The target is a B3/B4 tRNA-binding domain-containing protein from Levilactobacillus spicheri, possibly a single domain of it.

Target sequence: MSRFIIDPSFSTLFPAAQIGVVVAHHLDQSAGFPAAELAQANHDAQQFLGADPFSQNPVVQTWRAVYHQFKTKKGARSSIEALLKRVDKGQPVHPIAPLVDAYNTISLRYGLPVGGEDLATFVGNMHLTVATGGEAFWPLGSDHNEPALPGEVIYRDQQDVICRCFNWREGQRTLLTDRTRDAVFVLEQPQGTGPVAAAVPALADLLTTHFQATVTTQILTADSPELVLD

Starting design, an 89-residue minibinder: MTLDEKILELREVIDAAARASRASRERQSRIIAQARGFLFQLQVDGNIDEEEIAGFERWLRKNLGGSPDFGEILRMLRRIYREVKEEQQ

Computed backbone of the complex, before any changes:
């Protein structure tokens, strides 16, 4: 019985963090995800923009401050900053794949990072933690190991790093695929106030509606740091 | 091509490969998922790193023995890389 665990080292850096978790089972991807949902989310994301320069937008300022609090890989930034930069340039976030489109819809609509991983690929427990350094990471499309840096915020399981620098880059082993039936989605809120309480049920609704999923949700904190992934 | 055109062309090639792959075989599904990761990186970063494309080619050869089923994805990734480099001069 695998768990998702926020380690004490993470909670020391971010004592007020609220980590939304959505566990979905029996995902049926055959109907796809409606392009109109993602298109509306691109429009909704305008609510987080309007500052000049782009770096003055509050969501961007928040996440840049978060990335200054831990060891980062060069070029690392929150996934929400990356998505908002496209929208700010007047360019849409285009569809990629049904489950990715679902979590990007929530990310754009609520202004927070959202990602997902295939539960069937995990080895042991999943941890949100601070790397000690040297934990193996196999980047997308890579034939070589790029180990985590000491002090880096990572997701890992018993085998290796799942994502580095929060969800900035994911590894090749745990990717969502068109065959994924069981998944975990993580919504990252680094502060005690923010959108995660509304975003979690919204993602659960998309997964139930468009993928016929059975969904369990929880918001993890320093005081309640674990849930069962099944 | 503009950045949006590169994104849409890469998506079209990836989606065509997904439709052409026989049955949702686990290995083929994982290759498509990795290619979709490159599509995401192109959207958010505006480029794809040459070392990552070369690594993906080596990974494919190691795992598929150089199967032509996914060669169109590699050709498009390399084309996109070359065009982005030319635009940065």
């Amino acid at each position: 019985m695998s768990r998702f665990i926020i380690d004490p080292s993470f909670s020391t850096l971010f004592p007020a963090a609220q980590i939304g978790v959505v566990v979905a089972h029996h995902l049926d991807q055959s109907a796809g995800f409606p392009a109109a949902e993602l298109a509306q989310a691109n429009h909704d994301a305008q609510q987080f923009l309007g500052a000049d320069p782009f770096s003055q937008n509050p969501v961007v300022q928040t996440w840049r401050a978060v990335y200054h609090q831990f060891k980062t890989k060069k070029g690392a930034r929150s996934s929400i900053e990356a998505l908002l930069k496209r929208v700010d340039k007047g360019q849409p976030v285009h569809p990629i794949a049904p489950l990715v489109d679902a979590y990007n819809t929530i990310s754009l609509r609520y202004g927070l990072p959202v990602g997902g991983e295939d539960l069937a690929t995990f080895v042991g427990n999943m941890h949100l933690t601070v790397a000690t350094g040297g934990e193996a990471f196999w980047p997308l499309g890579s034939d070589h190991n790029e180990p985590a840096l000491p002090g880096e915020v990572i997701y890992r399981d018993q085998q290796d790093v799942i994502c580095r620098c929060f969800n900035w880059r994911e590894g090749q082993r745990t990717l969502l695929t068109d065959r994924t039936r069981d998944a975990v989605f993580v919504l990252e809120q680094p502060q005690g106030t923010g959108p995660v309480a509304a975003a979690v049920p919204a993602l659960a609704d998309l997964l139930t509606t468009h993928f016929q999923a059975t969904v369990t949700t929880q918001i993890l904190t320093a005081d309640s740091p674990e849930l069962v992934l099944d | 091509m503009t950045l949006d055109e590169k994104i849409l062309e890469l998506r079209e090639v990836i989606d065509a490969a997904a439709r052409a792959s026989r049955a949702s075989r686990e290995r083929q599904s994982r290759i498509i998922a990795q290619a979709r990761g490159f599509l995401f990186q192109l959207q958010v970063d505006g480029n794809i790193d040459e070392e990552e494309i070369a690594g993906f080619e080596r990974w494919l050869r190691k795992n598929l023995g150089g199967s032509p089923d996914f060669g169109e994805i590699l050709r498009m990734l390399r084309r996109i890389y070359r065009e982005v480099k030319e635009e940065q001069q």

The site is mostly loops, with nonpolar patches around Ile96 and Leu175 and charged residues such as Arg86, Asp143 and Arg169. The binder meets it chiefly through helix 2, flanked by helices 1 and 3. All structures and binding changes here are a computational model's predictions, not observations.

## Design 1: Q41D

Q41D is predicted to impair binding. The binder's Gln41, in helix 2, rests against target Arg169. Aspartate offers a complementary charge but makes no lasting contact, probably because it is too short. Binder Gln34 and Phe56 also lose contacts with target Gly141, and Gln34 leaves target Leu175. Gln41 stays.

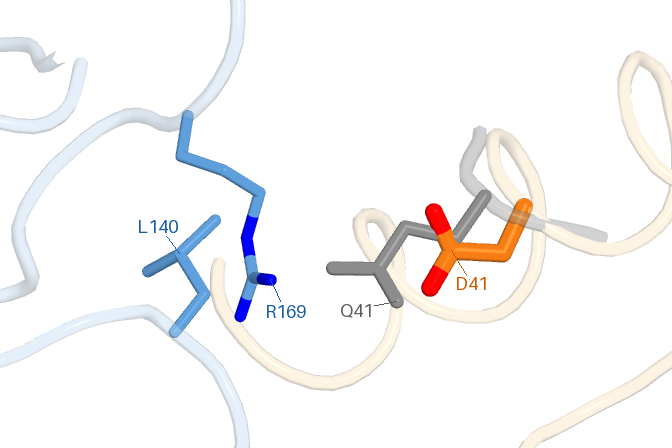
Q41D near target Leu140 and Arg169, with the old side chain gray, the new one orange and target residues blue. Only one of the repeated predictions is pictured each time, with dashes for its possible hydrogen bonds; some don't hold up in repeat predictions, and the text doesn't count them.

## Design 2: R22D

With R22D, the modelled interaction gets stronger. Neither arginine nor aspartate at this binder loop position touches the target consistently, so contacts do not explain the gain. The charge reversal might act on loop shape or longer-range electrostatics. This becomes the best design so far.

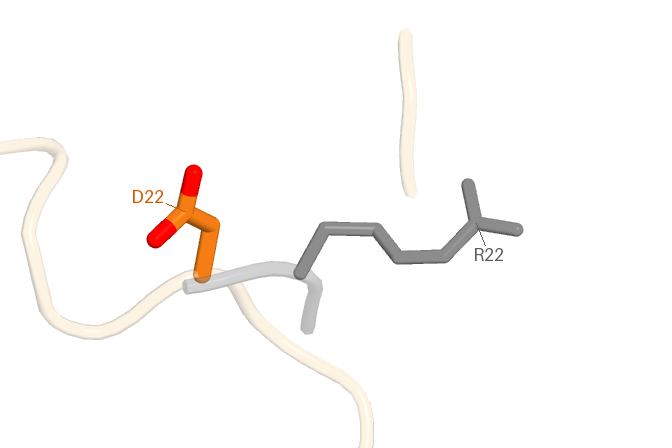
R22D, with no target residue close enough to be drawn.

## Design 3: G55A

G55A is predicted to be tolerated, without an advantage. Binder Gly55, in helix 3, grazes target Gly141, and alanine grazes Ser142 as well. Alanine generally suits helices, but the added methyl group makes little contact here and is not adopted.

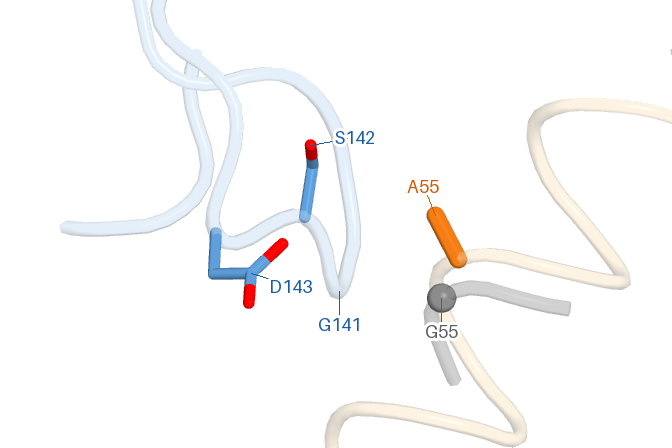
G55A beside target Gly141, Ser142 and Asp143.

## Design 4: D45F

D45F is computed to be unfavorable. The binder's loop residue Asp45 forms salt bridges with target Arg77 and Arg169. Phenylalanine instead lies against target Arg77, Ala82 and Trp168, and hydrogen bonds from the binder's backbone to target Arg77 and Arg179 disappear. Nonpolar packing seems a poor replacement for polar bonding here, and Asp45 stays.

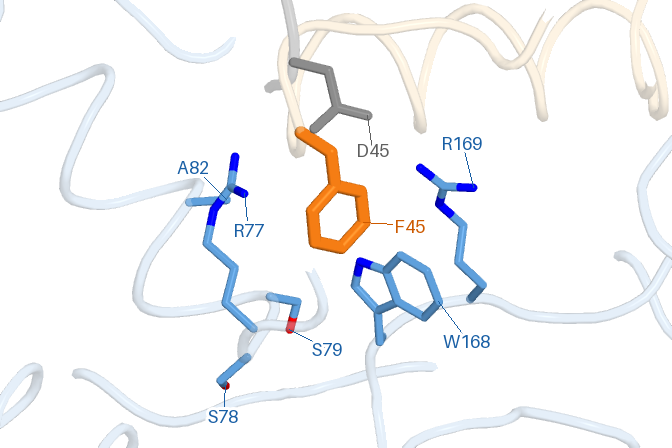
D45F among target Arg77, Ala82, Trp168 and Arg169.

## Design 5: R58Q

Predicted binding is about the same with R58Q. The helix 3 salt bridge from binder Arg58 to target Asp143 gives way to a glancing contact. That bridge may contribute little, as is common when water competes for the charges. The substitution is not kept.

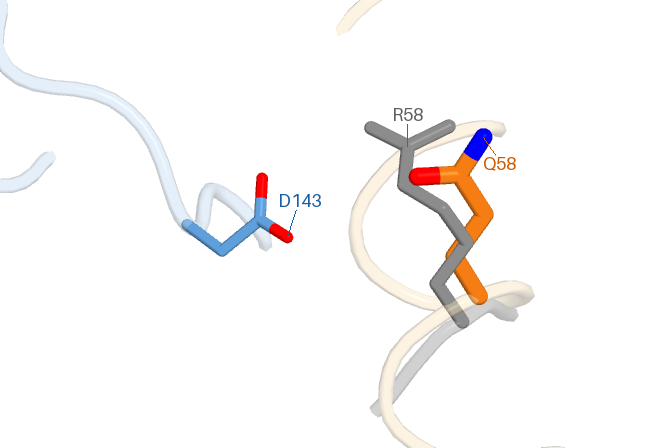
R58Q opposite target Asp143.

## Design 6: W59F

W59F is computed to be neutral. Neither aromatic ring at this helix 3 position holds a contact with the target, although neighboring binder Arg58 now leans on target Asp143. Trp59 remains.

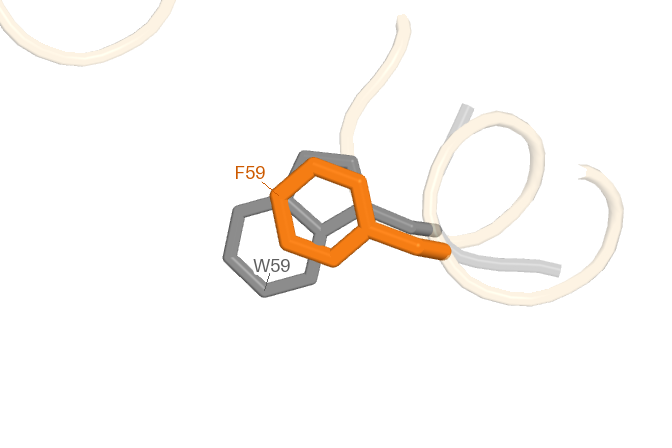
W59F, with no target residue near enough to show.

## Design 7: R36Y/F38I

R36Y/F38I is inferior by the score. In helix 2, binder Arg36 hydrogen-bonds to the backbone of target Ile96, packs against Ile96 and Ala97, and pairs with Asp178. Tyrosine keeps only the Ile96 packing. Binder position 38 is marginal with either side chain, skimming target Leu140. Losing arginine's polar bonds is a plausible cause, but the substitutions are not separated. Both are dropped.

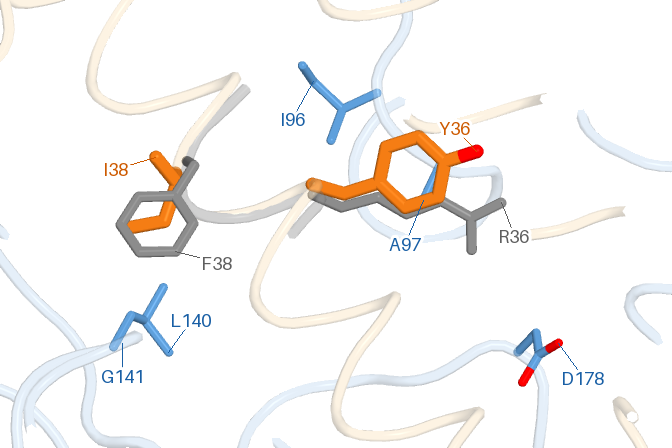
R36Y/F38I near target Ile96, Ala97, Leu140, Gly141 and Asp178.

## Design 8: R25F/E51R

R25F/E51R leaves the modelled interaction essentially unchanged. Binder position 25, in helix 2, only brushes target Arg179 before and after. In helix 3, the new Arg51 just reaches target His144, where glutamate had no stable partner. Both positions appear peripheral, and neither change is retained.

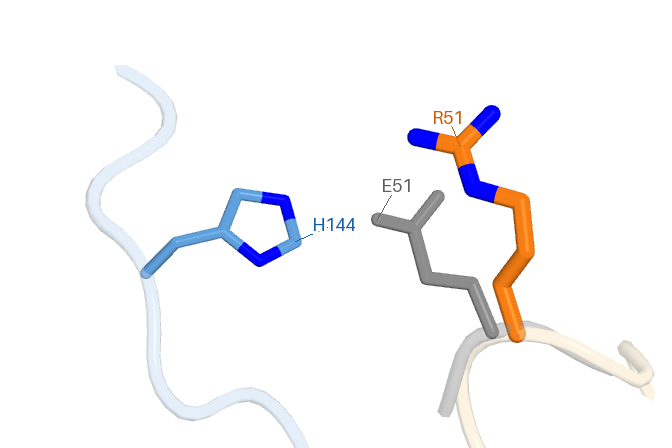
E51R near target His144.

## Design 9: L8V/D45N

The pair L8V/D45N is predicted to be tolerated. In helix 1, the shorter Val8 gives up most of leucine's packing against target His94, while binder Asp4 gains some. Binder Asn45 replaces aspartate's salt bridges with a hydrogen bond to target Arg77. Alongside D45F, this suggests that a small polar group matters more here than charge. Neither substitution is carried forward.

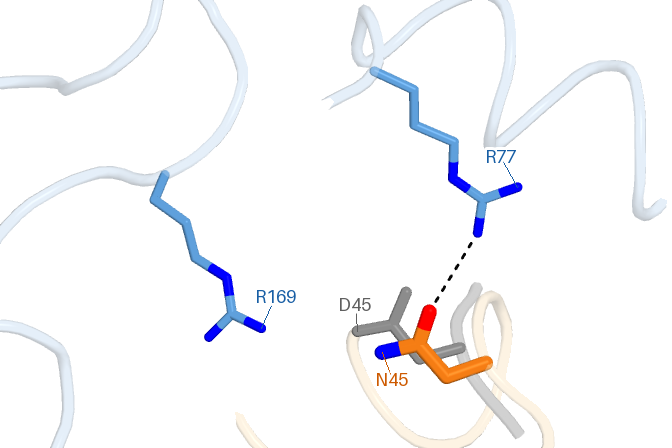
D45N beside target Arg77 and Arg169.

## Design 10: G55A/F70I

G55A/F70I is predicted to improve binding. Binder Ala55 now sits against target Ser142, whereas glycine only grazed Gly141. Position 70, in binder helix 4, has no persistent target contact with either residue.

The wider interface shifts: binder Ser29 and Asp45 gain hydrogen bonds to target Asp178 and Trp168, and binder Val44 meets target Arg86. Binder Ile7, Arg11 and Ser24 lose contacts with target His94, Pro95 and Arg179, respectively. Since G55A alone was neutral, F70I probably contributes indirectly, by itself or together with Ala55. Both join R22D in the best design so far.

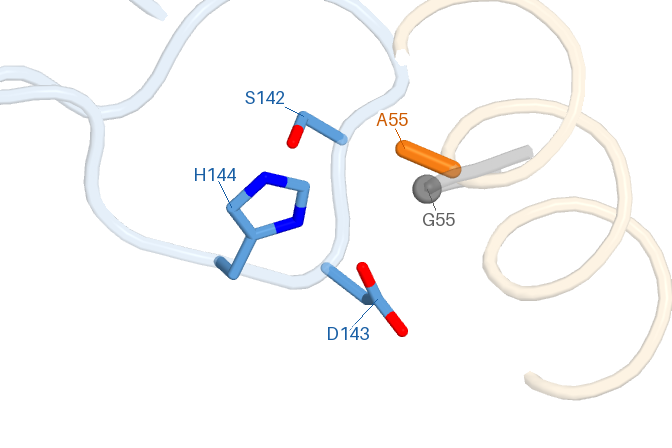
G55A near target Ser142, Asp143 and His144, with the old binder laid onto the new pose.

## Design 11: Q41L

Q41L makes no appreciable difference to predicted binding. Binder Leu41 packs against target Arg169 as glutamine does, though binder Asp45 and Asn47 lose contacts with target Trp168 and Gly75. Compared with Q41D, this suggests that the position needs packing more than polarity. Gln41 is retained.

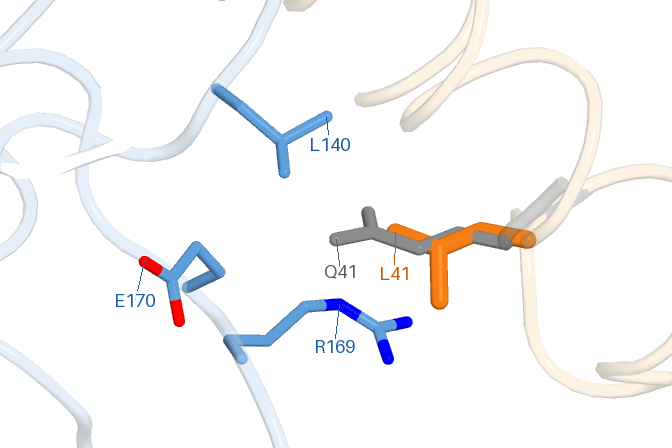
Q41L beside target Leu140, Arg169 and Glu170.

## Design 12: A33M/Q41M

A33M/Q41M is level with the best design so far by the score. In helix 2, binder Met33 keeps alanine's contacts with target Leu175 and Thr177 and extends to Ala97. Binder Met41 preserves the packing on target Arg169. There seems to be room for flexible side chains but no net reward, so neither is adopted.

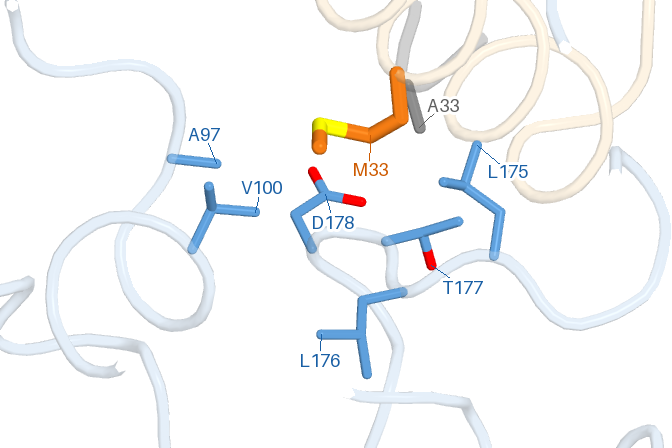
A33M among target Ala97, Leu175 and Thr177.

## Design 13: Q43N

Q43N is computed to be neutral. Shortening this helix 2 side chain exchanges packing against target Arg86 for a hydrogen bond to it, while binder Glu52 loses its salt bridge to target Arg169. These changes may offset one another, and Gln43 stays.

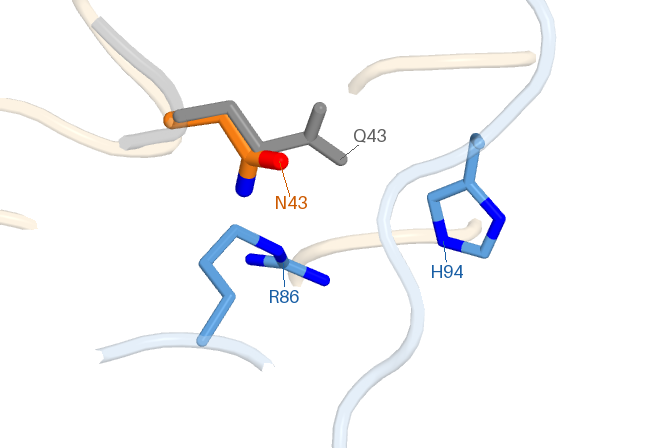
Q43N near target Arg86 and His94.

## Design 14: R25E/V44I

With R25E/V44I, the modelled interaction is about as strong as before. Binder Glu25 turns a like-charge encounter with target Arg179 into a salt bridge. Binder Ile44, at the end of helix 2, touches target Ala82 and Arg86 just as valine does. Better charge matching at the rim evidently need not bring a net gain, and the pair is set aside.

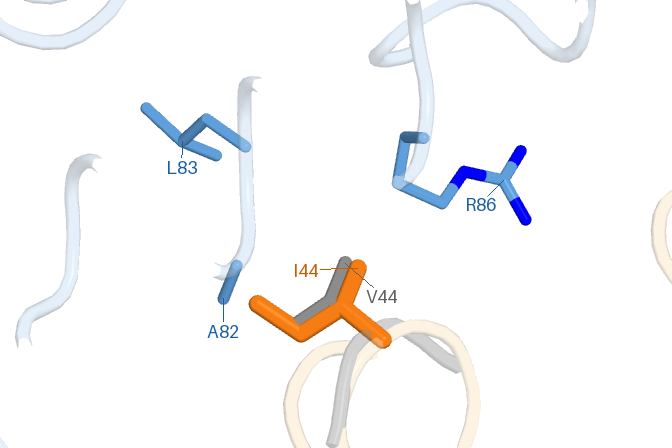
V44I against target Ala82, Leu83 and Arg86.

## Design 15: A33R/E52D

A33R/E52D is predicted to be tolerated, with no gain. Binder Arg33 keeps contact with target Leu175, gives up Thr177, and adds a salt bridge to Glu170 and a hydrogen bond to the Leu176 backbone. In helix 3, binder Asp52 loses glutamate's bridge to target Arg169 and remains near the like-charged Glu146. A benefit and a cost could be cancelling, and neither change is kept.

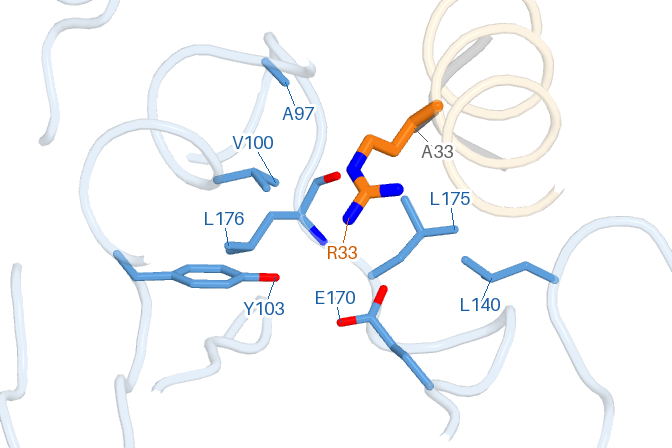
A33R among target Leu140, Glu170, Leu175 and Leu176.

## Design 16: G37N/F38W

Computed binding holds steady with G37N/F38W. In helix 2, binder Asn37 comes within reach of target Ile96, Val100 and Leu175, besides the Leu140 that glycine approached. Binder Trp38 skims target Leu140 and Gly141. The extra bulk yields only faint contacts, and the pair is not adopted.

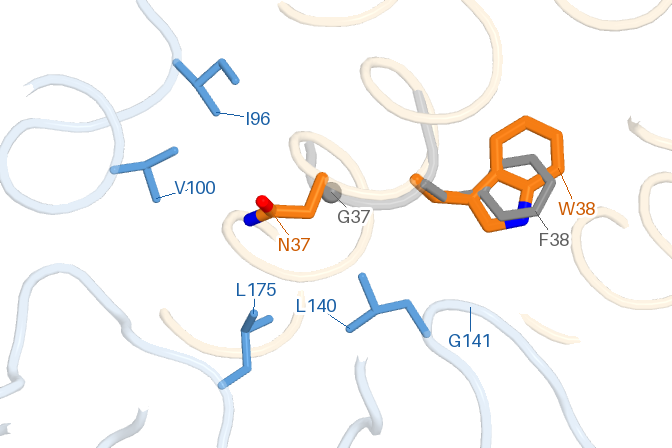
G37N/F38W near target Ile96, Val100, Leu140, Gly141 and Leu175.

## Design 17: E26K/S29T

E26K/S29T is neither superior nor inferior by the score. Binder position 26, in helix 2, hardly meets target Arg179 with either charge. Binder Thr29 keeps serine's packing on that arginine and trades a hydrogen bond to target Asp178 for contact with Thr177, apparently an even exchange. Neither is carried forward.

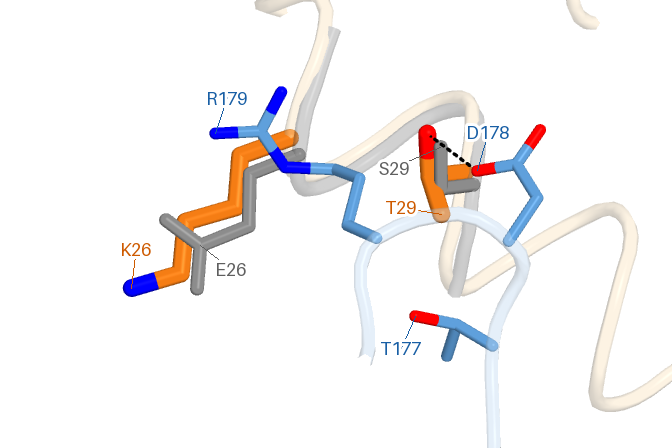
E26K/S29T near target Thr177, Asp178 and Arg179.

## The resulting binder

The best overall is design 10, carrying R22D/G55A/F70I. It is far superior to the start by the score, and its interface is predicted with confidence.

Final sequence: MTLDEKILELREVIDAAARASDASRERQSRIIAQARGFLFQLQVDGNIDEEEIAAFERWLRKNLGGSPDIGEILRMLRRIYREVKEEQQ

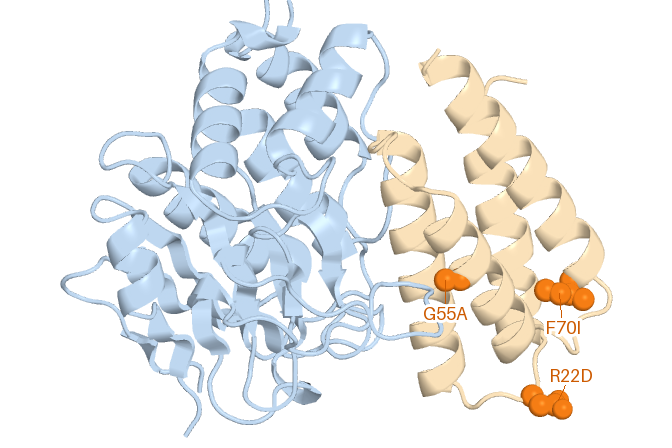
The final complex, with the target pale blue, the binder pale orange and side chains that differ from the start as orange spheres.

## What the predictions favor

Helix 2 carries the modelled interface. Binder Phe40 lies against target Leu83, Val93 and Ile96, while binder Arg30, Gln34 and Arg36 hydrogen-bond to the target's backbone. On the flanks, binder Asp4 pairs with target Arg86, and binder Ala55, Phe56 and Trp59 cover target Gly141 and Ser142. Several of these residues were never varied, so their importance is inferred from the structure.

The predictions favor a binder side chain at 41 that can pack on target Arg169, such as glutamine, leucine or methionine, and a small polar one at 45. Valine or isoleucine fits at 44, and position 33 accepts larger residues. Away from the interface, they favor Asp22, and Ile70 in combination with Ala55.

They argue against aspartate at 41, phenylalanine at 45 and the R36Y/F38I pair, making Arg36 prudent to keep. Extra bulk or charge matching at the rim brings no computed gain in the combinations tried.